Side-chain changes in a minibinder against a DUF3277 family protein

An asparagine, flanked by leucine and isoleucine, lies on a strand of the target, a DUF3277 family protein from Ammoniphilus. This strand and a neighboring helix form the site for an 80-residue minibinder. All structures and binding effects described here come from computation, not measurement.

Target sequence: MQLKDKSLNGVVQTFTLVDSTLTQQGFKRCGKVDAVTYQLNIQDSATQSMYTLIIPTRLESSSSSSPFMVRIGKPLLKKDGRTHKLKPSLKIPESILSAVQSKIAEIADYLQVQK

Starting binder sequence: MSAEDRLLARLRAAFRRAFRRRFGRDVPPDARIRAWVDARGRLSAVVEAPARSRGESAQLYVFRELERELAELSERLRRQ

A model of the two together, with the target as the first chain:
Amino acid sequence: MQLKDKSLNGVVQTFTLVDSTLTQQGFKRCGKVDAVTYQLNIQDSATQSMYTLIIPTRLESSSSSSPFMVRIGKPLLKKDGRTHKLKPSLKIPESILSAVQSKIAEIADYLQVQK
Amino acid sequence: MSAEDRLLARLRAAFRRAFRRRFGRDVPPDARIRAWVDARGRLSAVVEAPARSRGESAQLYVFRELERELAELSERLRRQ
Repeated sequence: MQLKDKSLNGVVQTFTLVDSTLTQQGFKRCGKVDAVTYQLNIQDSATQSMYTLIIPTRLESSSSSSPFMVRIGKPLLKKDGRTHKLKPSLKIPESILSAVQSKIAEIADYLQVQK
Repeated sequence: MSAEDRLLARLRAAFRRAFRRRFGRDVPPDARIRAWVDARGRLSAVVEAPARSRGESAQLYVFRELERELAELSERLRRQ
């Protein structure tokens, strides 16, 4: 499921700043430089369901004389390790969405304040 | 120490007990706990536990059942 996100989607920044910001915020880096994703585990205490917030990035530019630039894509939320786009009866609790949106906003503030 | 500070300390301890009951372990001492009352009057909390080892993600635990336990605790404290 893709999340509404106007604060992170399309942000272009150096790989170093994006990587340090997301790992400092508790995300695990997955994949390789041209297709890095950042993943954060979220658990609903009421149901014990596991969610994963995924922030995709892709290489925007690189050269030997400049830092790697990456573009942040649309954040995704998976339940129990799967994207549930074929089962519309699966609802994401409002408290989970609120926590995800709060974390996304916090990351966006860090990235926009840090040059 | 004010009466509000003592109530907040009791509420914080109730969060830690609820976490232990749900997950079978104590809240890590370096975890961040944020709590708020939503528009429907329900108490929600997020417990952010840092990554347990390098290469693992942090764990965000979203708590939305604390309202019942805290409401019960608040009522019991007022009756005493």

In the starting design, the binder's third strand pairs with the target backbone at Asn41, Gln43 and Ser45, while charged side chains reach the target helix at Glu94 and Lys103. Each step changes the binder and is compared with the working design, the best so far.

Step 1 is Ser57Ala, at a loop serine that hydrogen-bonds to the side chain and backbone of target Asn41. The change does not alter the predicted association and is not kept. Alanine only grazes the target, but binder Ala58 gains a backbone hydrogen bond with Asn41, which may offset the loss.

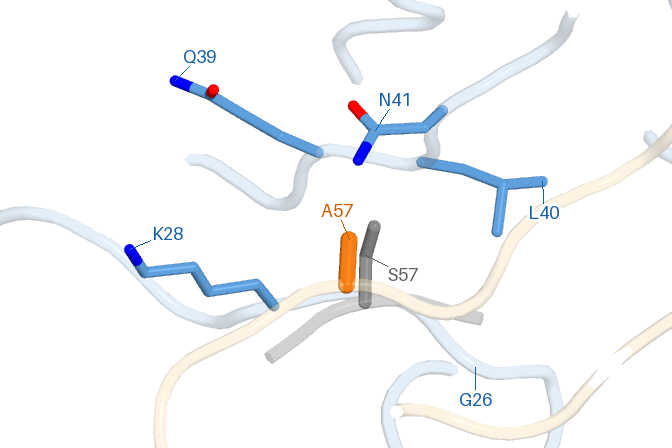
Ser57Ala beside target Gly26, Lys28 and Asn41, with the old side chain gray, the new one orange and target residues blue. These views use one predicted model apiece and draw its polar contacts as dashes; the text follows the consensus of the predictions, so the two can differ.

Step 2 is Ser44His, on the second strand, where serine makes no steady target contact. The model suggests higher affinity, and the variant becomes the working design. Histidine packs against target Ser98, and binder Glu67 gains a hydrogen bond to target Ser95. The larger side chain probably spans a gap to the helix.

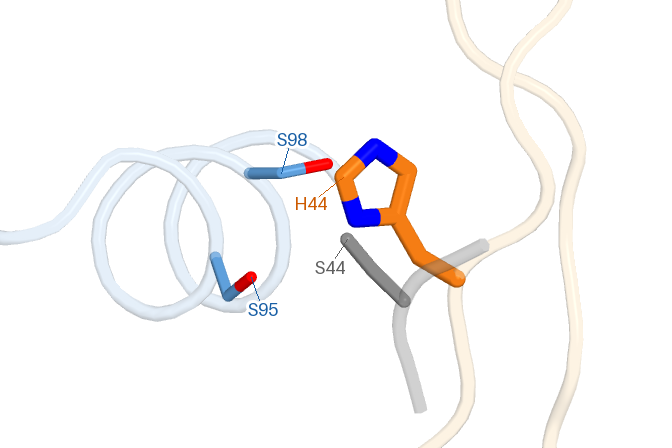
Ser44His with target Ser95 and Ser98.

Step 3 combines Glu48Ala, Gln59Thr and Arg64Ile. Glu48 forms a salt bridge with target Lys103, and Gln59 rests on target Asn41. Arg64, in a loop, bridges to target Asp44 and packs against Ala46, Pro93 and Ser95. The computed effect is strongly unfavorable, and the set is dropped. The variant cannot be placed reliably on the target. Removing the charged partners of Lys103 and Asp44 is a plausible cause, though no change is isolated.

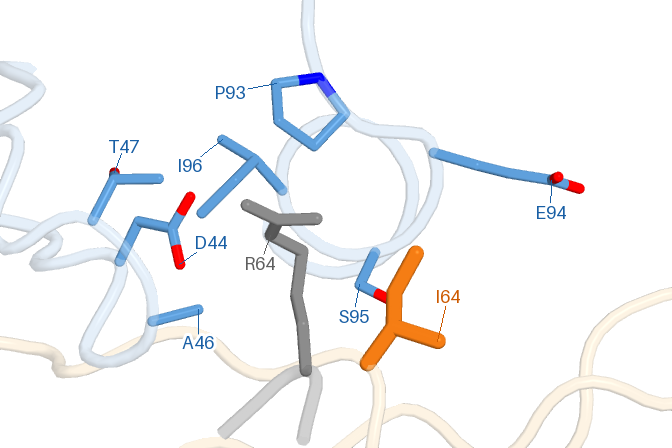
Arg64Ile overlaid near target Asp44, Ala46, Pro93 and Ser95.

Step 4 combines Ala49Val, at a second-strand position without steady target contact, with Ser57Ala and Gln59Thr, whose original residues both touch target Asn41. The binder is predicted to bind far better, and all three are carried forward. Thr59 still packs on Asn41, Val49 makes no steady contact, and binder Ala58 again bonds to the Asn41 backbone. Ser57Ala was neutral alone, so the gain may involve valine and threonine, whose beta-branched side chains favor strands.

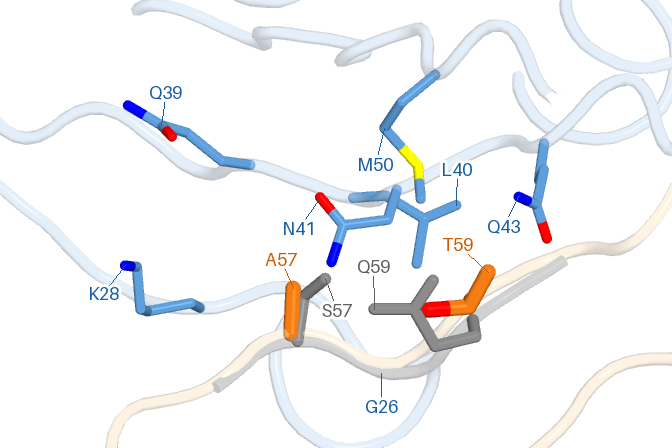
Ser57Ala and Gln59Thr near target Gly26, Lys28, Asn41 and Gln43.

Step 5 combines Arg40Lys, Glu56Arg and Val62Ala. Loop residue Arg40 pairs with target Glu94, Glu56 brushes target Lys28, and third-strand Val62 packs against target Ser95 and Ile96. The predicted association weakens, and the set is rejected. Lys40 keeps the salt bridge and Arg56 remains peripheral. Ala62 keeps its backbone bonds but loses Ile96, and binder Glu67 releases Ser95. Reduced nonpolar packing may contribute.

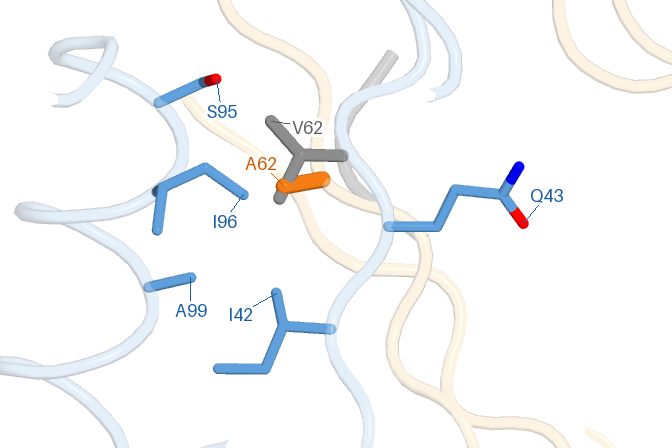
Val62Ala with target Gln43, Ser95 and Ile96.

Step 6 is Asp5Glu, at a first-helix position with no steady target contact. Modelled affinity stays where it was, and the change is not kept. Glutamate preserves the charge and also stays clear of the target.

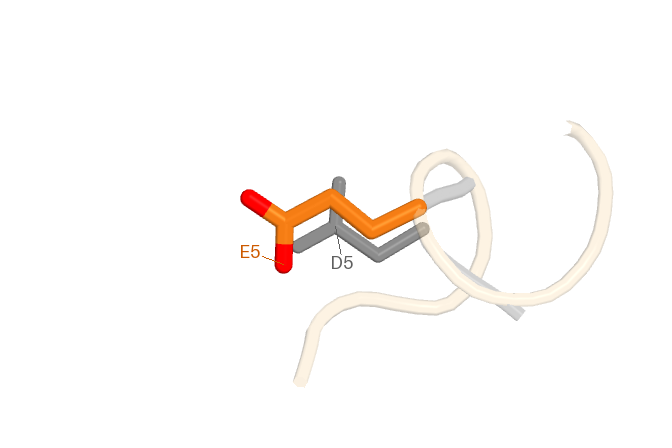
Asp5Glu, with no target residue close enough to draw.

Step 7 combines Glu48Asp, Gly55Ser and Arg64Lys. Glu48 and Arg64 bridge to target Lys103 and Asp44, respectively, and loop residue Gly55 grazes target Lys28. The computed effect is strongly unfavorable, so the working design stands. Asp48 keeps its bridge but lies near the like-charged target Glu106, and Ser55 gains a backbone hydrogen bond to Lys28. Lys64 retains only Ser95, losing Asp44, Ala46 and Pro93. Arginine's broad guanidinium group may supply packing that lysine cannot, although the changes are not separated.

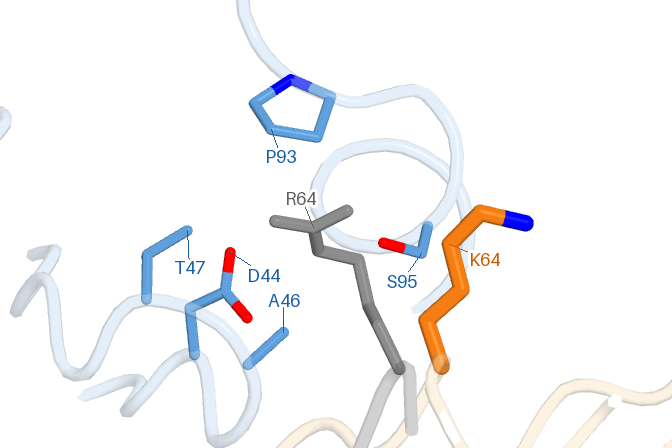
Arg64Lys with target Asp44, Ala46, Pro93 and Ser95.

Step 8 is Leu11Ile, in the first helix and without steady target contact. The binder is expected to bind about as well as before, and Leu11 stays. Isoleucine is similarly nonpolar and makes no steady contact either; small shifts elsewhere have no evident net effect.

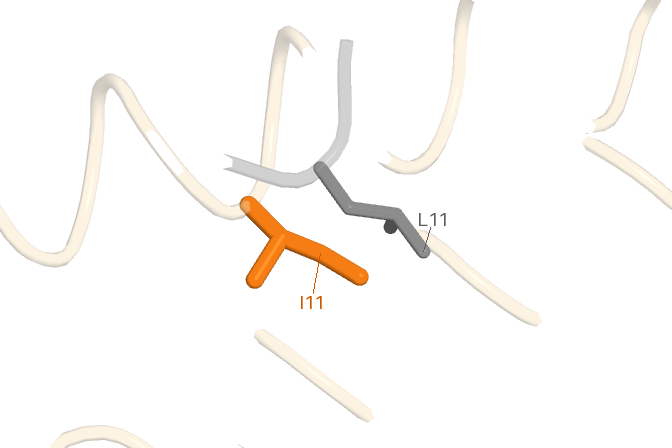
Leu11Ile, with no target residue in drawing range.

Step 9 combines Gly55Arg, Ala58Tyr and Val62Arg. Gly55 lies by target Lys28, Ala58 fits against target Gly26 and bonds to its backbone, and Val62 contacts target Ser95 and Ile96. The predicted association is much weaker, and the set is discarded. No reliable bound arrangement emerges. Bulk at close-fitting positions could disrupt strand pairing, and Arg62 would put a charge against nonpolar Ile96.

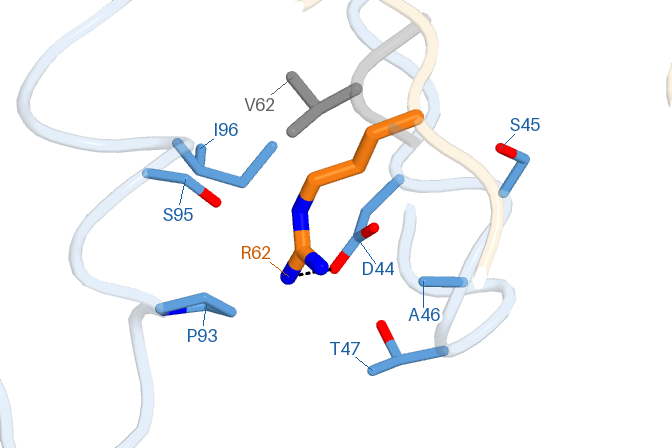
Val62Arg near target Asp44, Ser95 and Ile96.

Step 10 combines Arg12Glu and Phe15Met, at first-helix positions without steady target contact, with Leu60Ile, whose third-strand leucine packs on target Leu40 and Ile42. The model suggests higher affinity, and all three enter the working design. Ile60 keeps the same packing and backbone bonds, Glu12 and Met15 stay off the interface, and binder Arg22 gains packing on target Gln48. Isoleucine's strand preference may help, but the contacts do not single out a cause.

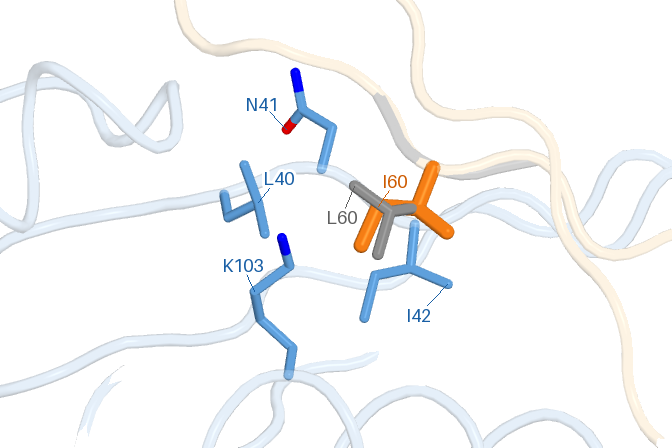
Leu60Ile with target Leu40, Asn41, Ile42 and Lys103.

Step 11 combines Asp5Glu and Arg25Glu, both at positions lacking steady target contact, with Glu67Asp, whose second-helix glutamate hydrogen-bonds to target Ser95. The computed effect is unfavorable, and none is kept. None of the new residues holds a target contact, and binder His44 loses a hydrogen bond to target Ser98. Aspartate is probably too short to reach Ser95.

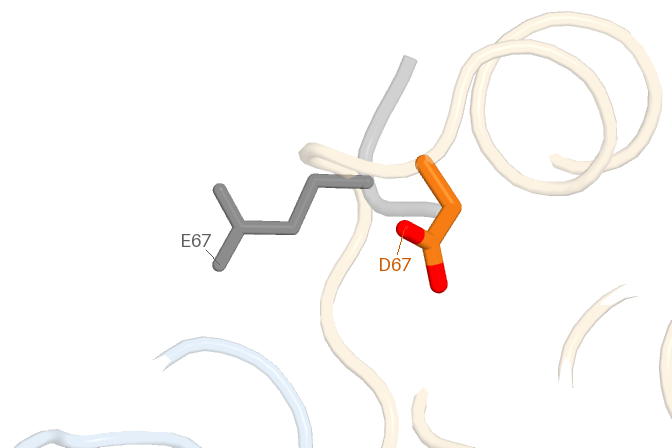
Glu67Asp, shown without target residues.

Step 12 combines Arg22Tyr, Arg34Asn and Arg42His. First-helix Arg22 hydrogen-bonds to target Gln43 and Gln48. On the strands, Arg34 engages target Ser102 and Glu106, and Arg42 bridges to target Glu94. The binder is predicted to bind worse, and the arginines stay. Tyr22 packs on target Ser45 instead, Asn34 loses contact, and His42 makes only a hydrogen bond to Glu94. The acidic groups on the helix probably favor long, positive partners.

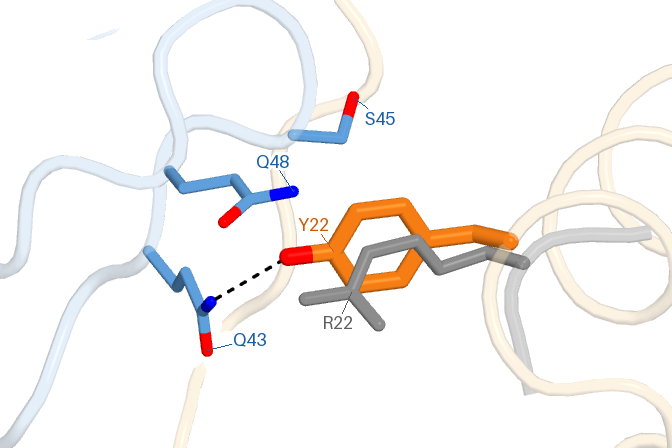
Arg22Tyr with target Gln43, Ser45 and Gln48.

Step 13 is Leu7Ala, at a first-helix leucine with no steady target contact. The predicted association is unaltered, and the change is not adopted. Alanine suits a helix and likewise stays off the interface.

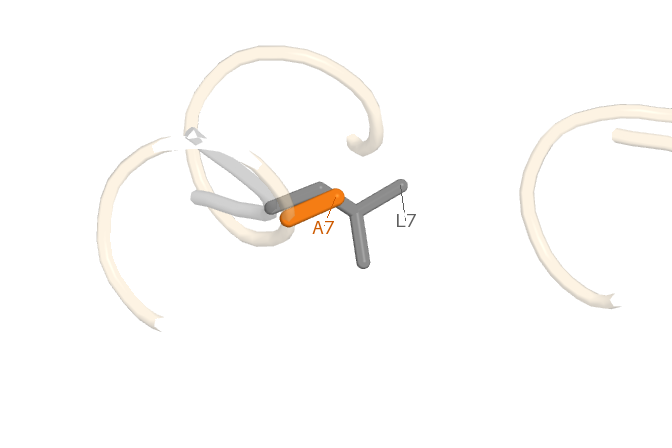
Leu7Ala, with no target residue near enough to show.

Step 14 is Thr59Leu, at the third-strand threonine that rests on target Asn41. Modelled affinity falls, and Thr59 stays. Leucine adds packing on target Ile42 and Met50, but binder Glu67 loses its bond to target Ser95. Wider contact is thus no guarantee of improvement. Like the original glutamine, leucine lacks the beta branch that may steady this strand.

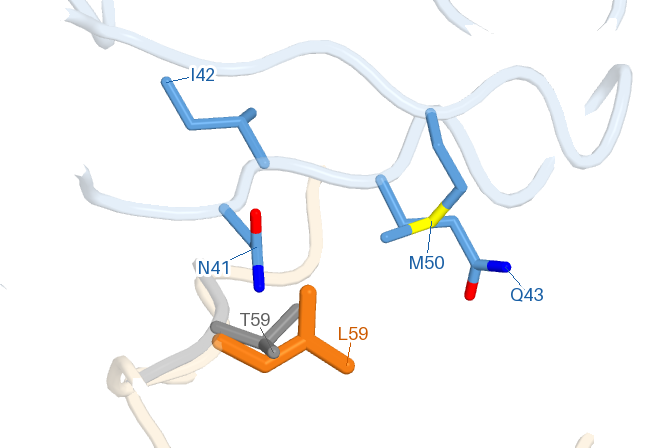
Thr59Leu with target Asn41, Ile42, Gln43 and Met50.

Step 15 is Glu67Asp alone, at the hydrogen-bond partner of target Ser95. The computed effect is unfavorable, and glutamate is retained. Asp67 again makes no steady contact, and binder Arg34 and Ile60 lose their hold on target Glu106 and Ile42, respectively. Since the charge is unchanged, reach is the likely issue, and this change could account for the decline in step 11.

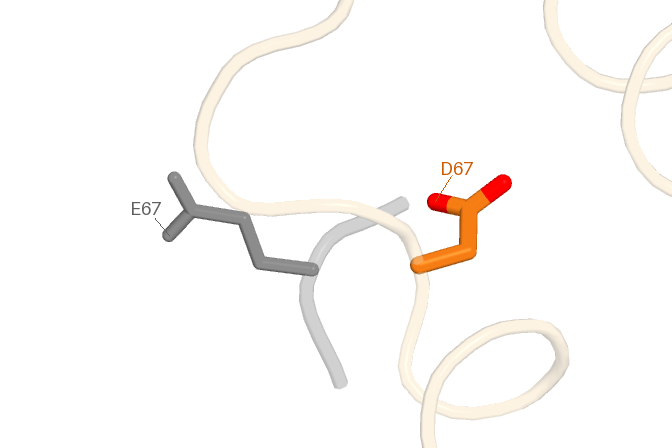
Glu67Asp as a single change, with no target residue drawn.

Step 16 combines Trp36Ser, Arg42His and Phe63Leu. First-strand Trp36 hydrogen-bonds to target Ser98 and covers Ser98, Ala99 and Ser102. Arg42 pairs with target Glu94, and loop residue Phe63 packs on target Ser45. The binder is predicted to bind worse, and the set is rejected. Ser36 keeps the hydrogen bond without the packing, His42 has no steady contact, and Leu63 only skims Ser45. The smaller side chains probably leave too much of the site uncovered.

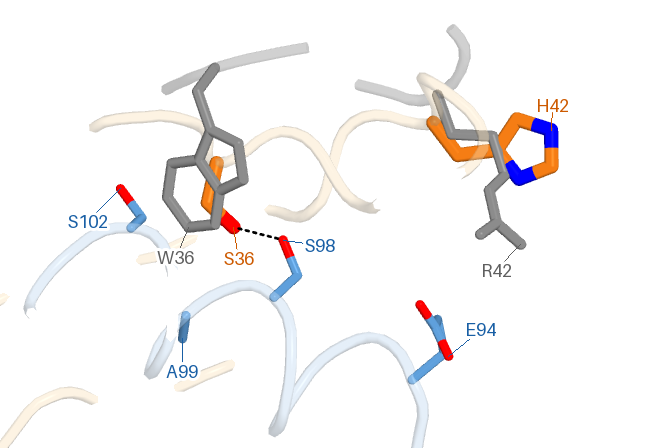
Trp36Ser and Arg42His with target Glu94, Ser98, Ala99 and Ser102.

The best design is the one from step 10, carrying Arg12Glu, Phe15Met, Ser44His, Ala49Val, Ser57Ala, Gln59Thr and Leu60Ile. Its interface is modelled with confidence, and it is predicted to bind far better than the starting design.

Final binder sequence: MSAEDRLLARLEAAMRRAFRRRFGRDVPPDARIRAWVDARGRLHAVVEVPARSRGEAATIYVFRELERELAELSERLRRQ

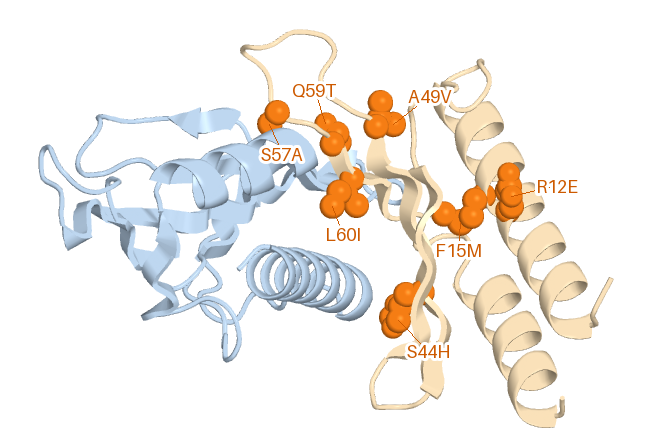
The final complex, with the target pale blue, the binder pale orange and side chains that differ from the start as orange spheres.

The predictions favor a binder that pairs its backbone with target Asn41 to Ser45, using a small Ala58 followed by beta-branched residues: Thr59 on target Asn41, Ile60 on Leu40 and Ile42, and Val62 on Ser95 and Ile96. Along the target helix, they favor binder His44 and Trp36 as rings over Ser98, and the long Glu67 reaching Ser95. Around this core, binder Arg64 meets target Asp44, Arg40 and Arg42 meet Glu94, Arg34 meets Glu106, and Glu48 meets Lys103.

Single changes support histidine over serine at binder position 44, threonine over leucine at 59 and glutamate over aspartate at 67; the other preferences rest on combined changes. The predictions argue against shortening or neutralizing the charged contacts, replacing Arg64 even with lysine, shrinking Trp36 or Val62, and crowding positions 58 and 62 with large side chains.